# Tuning a helical minibinder against a DUF6265 protein

The target is a bacterial DUF6265 domain-containing protein, and the sequence shown may cover just one domain.

Target sequence: MSKFPTIGLSGVSPAELSWLSGNWLGQNGQDPVEEHWSPLRGNTLMGMFRWVKDGKVRFYELLAVEQDGESVFLRIKHFHPGLVGWEEKDRAHEFVLVQLKGQEAVFLELDKPNARWTVYRLEGRDRLVSYFTRENEPVTDTGMFEYTRQ

Starting 91-residue minibinder: GITWEERRRVRELLIKLHEAFKKALREGKAELKKEYEKLIEELKKLGASEEDLEEVKKAYLVLIDSLEENNEYAMADIWFTVQEVLDKLSQ

Structure prediction before any mutation:
Amino acid sequence: MSKFPTIGLSGVSPAELSWLSGNWLGQNGQDPVEEHWSPLRGNTLMGMFRWVKDGKVRFYELLAVEQDGESVFLRIKHFHPGLVGWEEKDRAHEFVLVQLKGQEAVFLELDKPNARWTVYRLEGRDRLVSYFTRENEPVTDTGMFEYTRQ
Amino acid sequence: GITWEERRRVRELLIKLHEAFKKALREGKAELKKEYEKLIEELKKLGASEEDLEEVKKAYLVLIDSLEENNEYAMADIWFTVQEVLDKLSQ
Repeated sequence: MSKFPTIGLSGVSPAELSWLSGNWLGQNGQDPVEEHWSPLRGNTLMGMFRWVKDGKVRFYELLAVEQDGESVFLRIKHFHPGLVGWEEKDRAHEFVLVQLKGQEAVFLELDKPNARWTVYRLEGRDRLVSYFTRENEPVTDTGMFEYTRQ
Repeated sequence: GITWEERRRVRELLIKLHEAFKKALREGKAELKKEYEKLIEELKKLGASEEDLEEVKKAYLVLIDSLEENNEYAMADIWFTVQEVLDKLSQ
């Protein structure tokens, strides 16, 4: 039995993840981390992520939650400072929504041999948790971001 | 201190290093080592200390250890380390 589902959900929309919208501040160790997510518009949510270390940016992400066909996807590109992309210009990291329960969304990584799930969970109104996990890995603090709504 | 054009030249070497890293599992480590050596020579020419060059070398060795995992976070760390060196040289 898989830890989470492995088949993309059908008949869902980005609107069902509108609870993600907001400005989120947290820490990884001593490093500030933050995510900012737009309101729903154009049937998408747009996000950004920034990791700061020793007062300087370590890297950025640009993220999108978007409808594509019958399913909802999380698509991510990473950037060094200067907006120098990590992914090829015509590629992104892609995840498909496989589970949505209340304020918890689980996405499965596509096109990888050792695929991860990425989980977003809103606890109450103001605490957002995000993490990656693989089938045979425990969730650890090093893979978990805890944010407070700003 | 160093100019914005000199900083940009180092960034171009970091870009090439990252591209070589992405190809290294498929195409071998020769290009990765060559781009690393170019980066180190440029930092020396710009006046980087032996201590700073050793920090870049440590980050490079972690990058090499990360090849099988294709862990681009190690590439982010060498990029960050080189930016710290450039910031010192700009003072």

The site spanned strands and loops of the target, mixing aromatic and aliphatic residues (Phe59, His80, Val84, Trp86) with charged ones (Asp54, Lys56, Arg58, Glu88). The binder met it with helices 1 and 4. All structures and binding effects here were computed, not measured. Mutations always refer to the binder, and the starting design was the first running best.

## 1. K22W/W79L/F80D

Judged against the running best, K22W/W79L/F80D gave far weaker predicted binding. The model could not place this design reliably, so only the old contacts offered clues. Binder Lys22 had paired with target Glu88, Trp79 had rested on target His80 and Val84, and Phe80 had covered target Lys53, Lys56, Val57 and Arg58. Losing the salt bridge or either aromatic surface could have hurt.

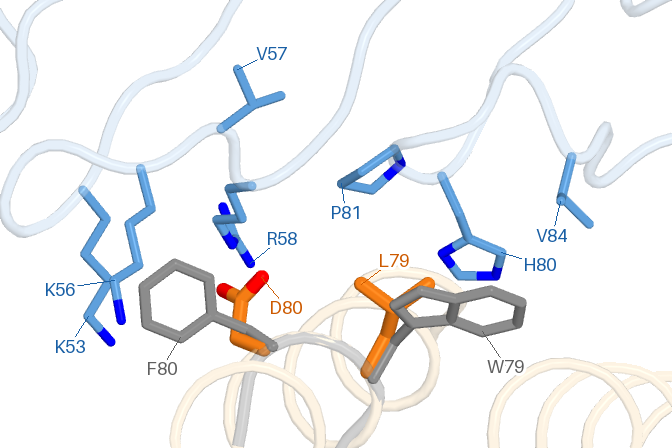
F80D and W79L laid onto the earlier pose near target Lys56, Arg58, His80 and Val84, with old side chains gray, new ones orange and target residues blue. Throughout, dashed lines are the polar contacts of just the one model drawn; the text counts only contacts that most of the models share.

## 2. Y73M/A74I/D77E

Predicted affinity fell with Y73M/A74I/D77E. In helix 4, Tyr73 had touched target Phe59 and Trp86, whereas methionine reached only Phe59. Glu77 preserved the salt bridge to target Arg58, and position 74 made no lasting contact. The missing aromatic contact was a plausible cost, which new contacts with target Lys112, Pro113 and Asn114 apparently did not repay.

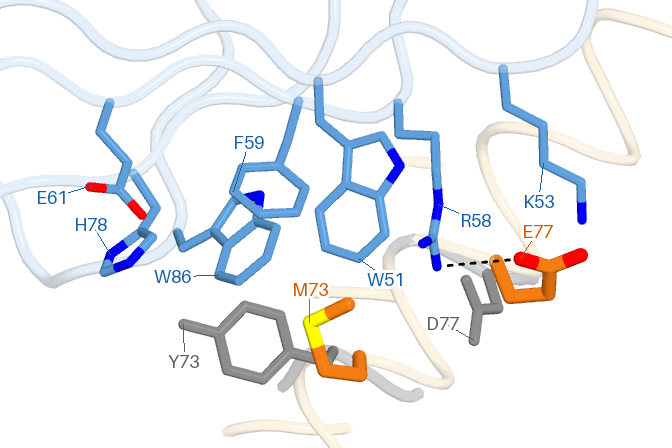
Y73M and D77E with target Arg58, Phe59 and Trp86.

## 3. I15V/A76S/D87K

The I15V/A76S/D87K design was expected to be much less able to bind. Its placement was uncertain. Binder Ile15 had leaned on target Val84, Ala76 had sat against target Trp86, and Asp87 had paired with target Lys56. The mutations shortened a hydrophobic side chain, added polarity beside a ring and reversed a complementary charge.

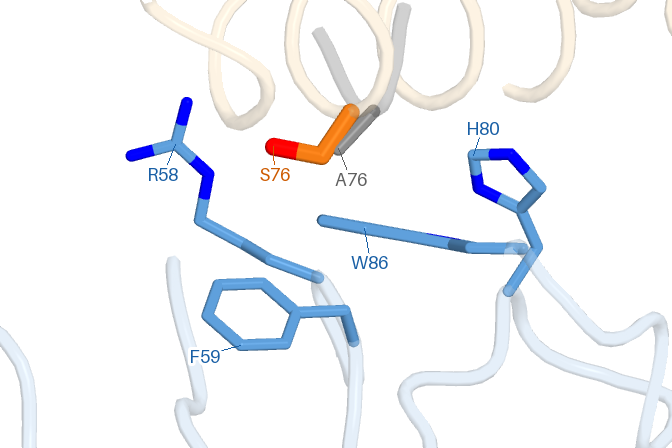
A76S with target Arg58, Phe59, His80 and Trp86.

## 4. H18L/A76R/E84S

H18L/A76R/E84S sharply diminished predicted binding, and no dependable complex emerged. Leucine could not replace the hydrogen bond from binder His18 to target His80, and arginine probably crowded the space Ala76 had occupied against target Trp86. Removing binder Glu84 from near the similarly charged target Asp54 did not rescue the design.

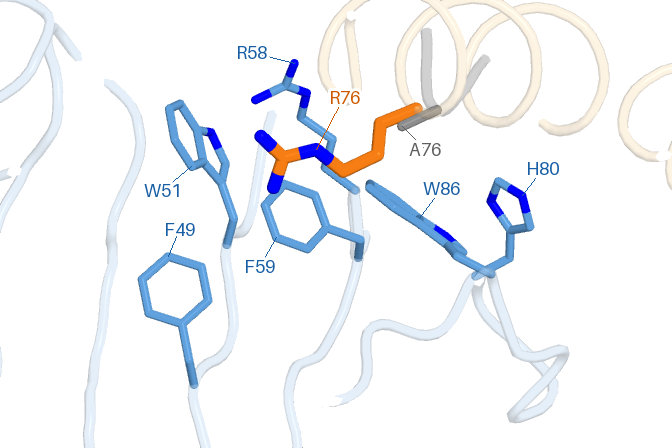
A76R laid onto the earlier pose, with target Phe59, His80 and Trp86.

## 5. R11F/D87R

Modelled affinity for R11F/D87R was below that of the running best. Binder Arg87 still touched target Lys56, but like charges replaced the former salt bridge, a likely penalty. Phe11 made no lasting contact where arginine had grazed target Gly82 and Val84. Elsewhere, binder Glu84 paired with Lys56 and Tyr73 hydrogen-bonded to target His78, while Ile15 lost its hold on Val84.

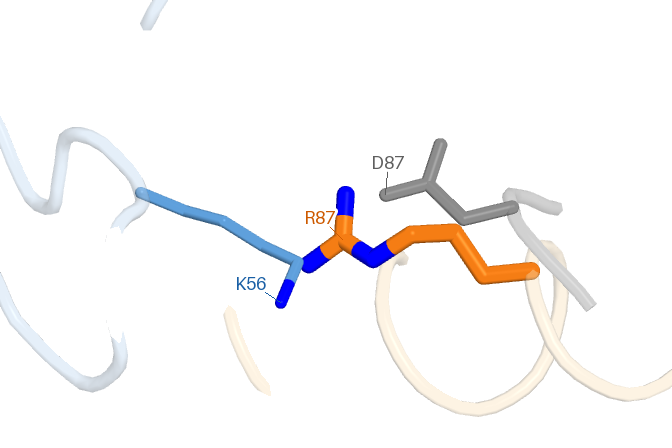
D87R beside target Lys56.

## 6. R11H/Y73W/A76R

R11H/Y73W/A76R was predicted to leave the binder far less able to bind. No trustworthy arrangement was found. Position 11 had been peripheral, but binder Tyr73 and Ala76 had both lain against target Trp86. Enlarging them together may have prevented helix 4 from settling there.

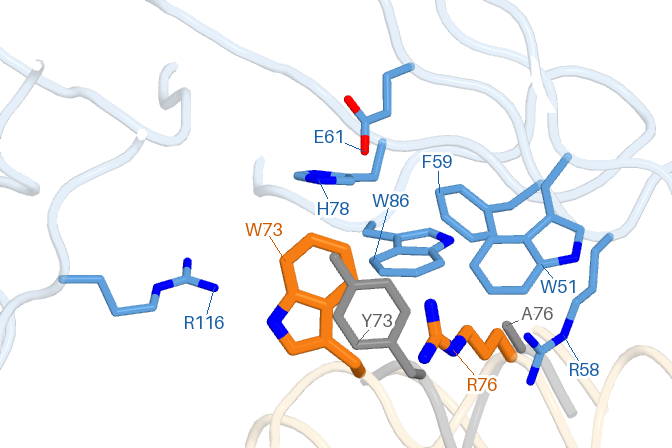
Y73W and A76R with target Arg58, Phe59 and Trp86.

## 7. K22D/E72S/M75L

Against the running best, K22D/E72S/M75L brought a large drop in predicted binding. The binder's position was unresolved. Its Lys22 had bonded to both the backbone of target Trp86 and the side chain of Glu88, an acid that aspartate would tend to repel. Serine also offered less surface to Trp86 than Glu72 had, while Met75 had only brushed target His80.

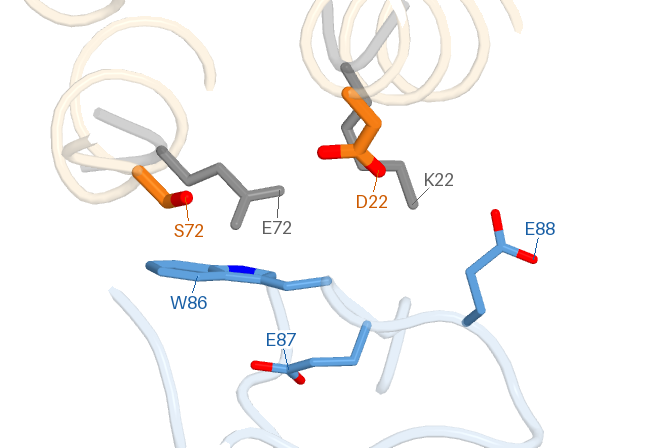
K22D and E72S with target Trp86, Glu87 and Glu88.

## 8. R11D/E72D/A76Q

Computed affinity declined steeply for R11D/E72D/A76Q, again without a reliable complex. Binder Glu72 and Ala76 had both contacted target Trp86, with Arg11 at the fringe. Every replacement of Ala76 so far had been larger and more polar, suggesting a snug nonpolar fit, although none was tested alone.

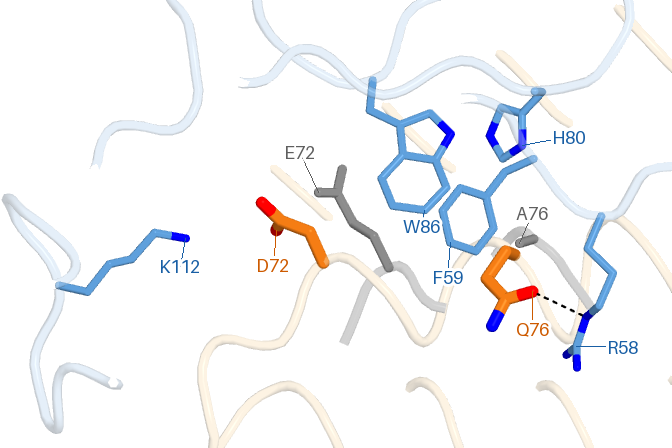
A76Q and E72D with target Phe59, His80 and Trp86.

## 9. E72D/M75L/D77L

The E72D/M75L/D77L design was expected to bind far more weakly. Binder Asp72 still met target Trp86, and Leu75 skimmed target His80 as methionine had. The clearest change was at position 77, where leucine only grazed target Arg58. Losing that salt bridge probably mattered, especially since the earlier glutamate, which kept it, had accompanied a smaller decline.

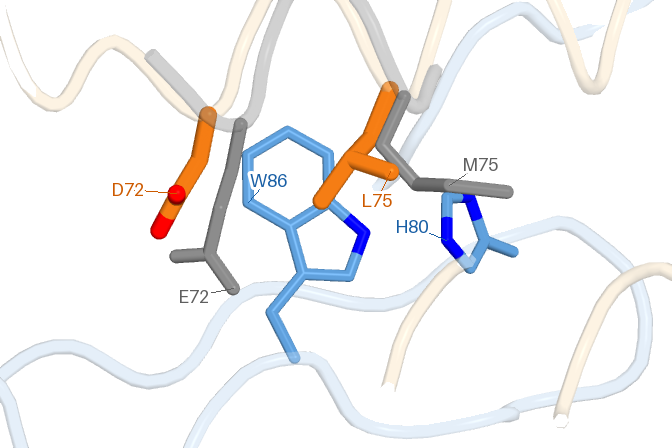
E72D and M75L with target His80 and Trp86.

## 10. F80W/T81V

F80W/T81V improved predicted binding and became the running best. Like phenylalanine, binder Trp80 lay against target Lys53, Lys56 and Arg58, but it traded contact with Val57 for Asp54 and added hydrogen bonding to the backbone of Lys53 and Lys56. Tryptophan suits such a site because its broad ring system carries a hydrogen-bond donor.

Binder Glu84 also exchanged its proximity to Asp54 for a salt bridge with Lys56. Val81 made no lasting contact, so Trp80 was the likelier contributor, though it was not tested separately.

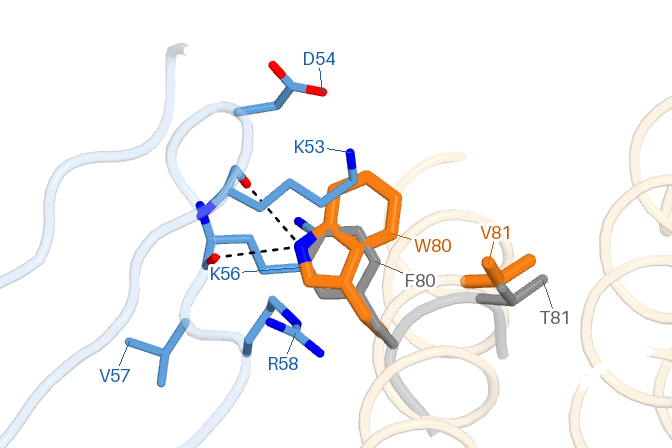
F80W and T81V with target Lys53, Asp54, Lys56, Val57 and Arg58.

## 11. I15D/Q83N

Predicted affinity for I15D/Q83N fell far below the new running best. Binder Ile15 had nestled against target Val84, which aspartate scarcely reached. Position 83 merely swapped a glancing contact with target Lys56 for one with Pro81. Replacing a hydrophobic partner with a charge seemed the more likely cause.

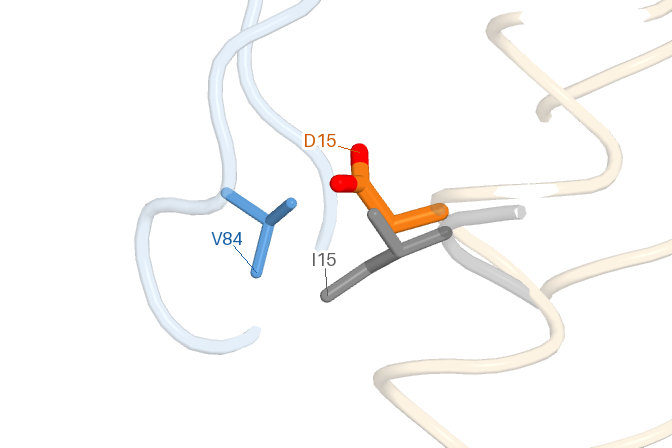
I15D beside target Val84.

## 12. E55K/Q83D/E84R

E55K/Q83D/E84R left the binder better able to bind in the model, and was carried forward. Binder Asp83 lay against target Lys56, which glutamine had only brushed, and later models of this design also showed a salt bridge between them. Arg84 kept contact with Lys56 but gave up glutamate's salt bridge, while Lys55 in helix 3 made no lasting contact. Moving the acid to position 83 may have suited the lysine better.

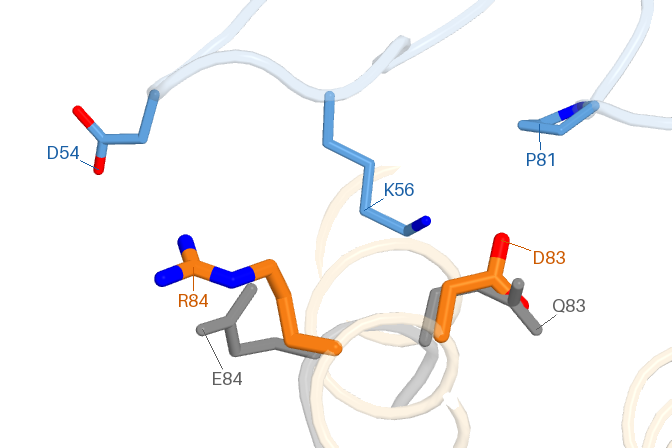
E84R and Q83D with target Asp54, Lys56 and Pro81.

## 13. R11Y/D52S/L67V

Compared with the running best, R11Y/D52S/L67V strengthened predicted binding, and all three mutations were kept. Binder Arg11 had skirted target Pro81, Gly82 and Val84, but neither Tyr11 nor the helix 3 residues Ser52 and Val67 touched the target consistently. The contacts did not explain this gain.

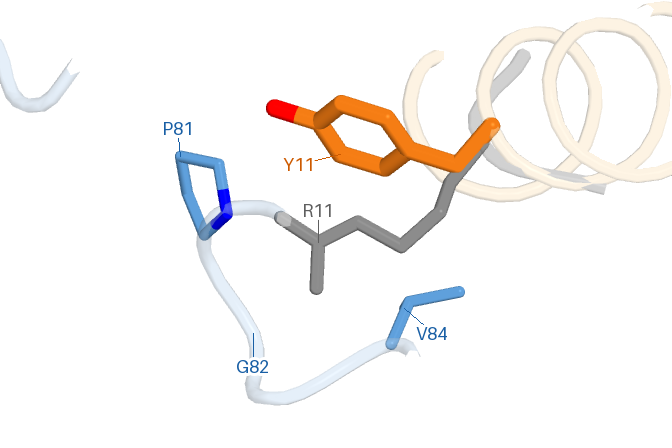
R11Y with target Pro81, Gly82 and Val84.

## 14. H18M/W79V/D83Q

Modelled affinity was greatly diminished by H18M/W79V/D83Q, and the binder could not be placed with confidence. Its His18 and Trp79 had both lain against target His80. Methionine lacked histidine's hydrogen-bonding ring, valine was much smaller than tryptophan, and glutamine removed the charge that paired with target Lys56. Any of these could have contributed.

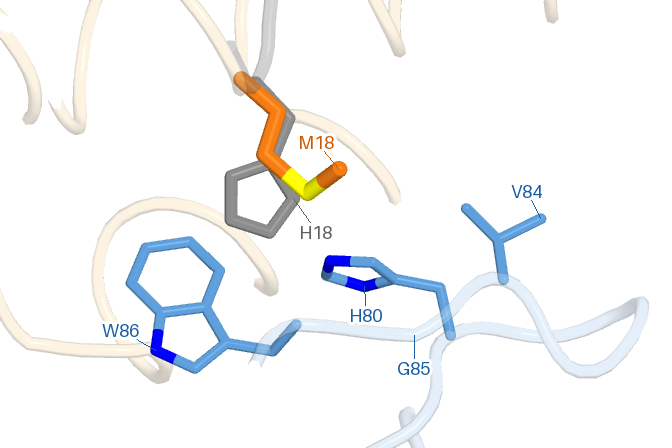
H18M with target His80, Val84, Gly85 and Trp86.

## 15. I15V/D83F/R84A

The I15V/D83F/R84A design was predicted to be much less able to bind. Binder Val15 hardly reached target Val84, although Tyr11 now leaned on it. Phe83 rested on target Pro81 instead of pairing with Lys56, and Ala84 made only slight contact with that lysine. The new aromatic contacts apparently could not offset these losses.

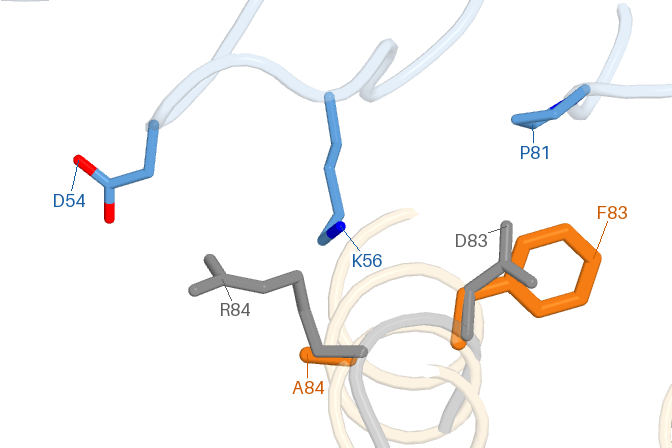
R84A and D83F with target Asp54, Lys56 and Pro81.

## What this target wants from a binder

Design 13 was the best overall, with a confidently modelled interface and far better predicted binding than the start. It carried R11Y/D52S/E55K/L67V/F80W/T81V/Q83D/E84R.

Final sequence: GITWEERRRVYELLIKLHEAFKKALREGKAELKKEYEKLIEELKKLGASEESLEKVKKAYLVLIDSVEENNEYAMADIWWVVDRVLDKLSQ

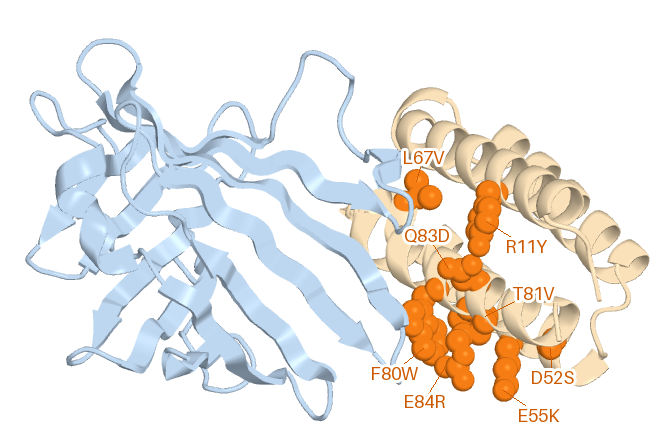
The final complex, with the target pale blue, the binder pale orange and side chains that differ from the start as orange spheres.

Because mutations came in groups, individual preferences remain inferences. The predictions favor close packing around target Phe59, His80, Val84 and Trp86. On helix 1, this means hydrophobic Ile15 against Val84 and hydrogen-bonding His18 against His80. On helix 4, it means aromatic Tyr73 and small Ala76 against Phe59 and Trp86, Glu72 alongside Trp86, and bulky Trp79 over His80 and Val84.

Around that patch, the predictions favor binder Trp80 bonding to the backbone of target Lys53 and Lys56, along with complementary charges: Lys22 for target Glu88, an acid at 77 for target Arg58, and Asp83 and Asp87 for target Lys56, with Arg84 lying alongside. They argue against shrinking positions 15 or 79, placing large or polar side chains at 76, replacing His18 with a nonpolar residue, and removing or reversing those paired charges.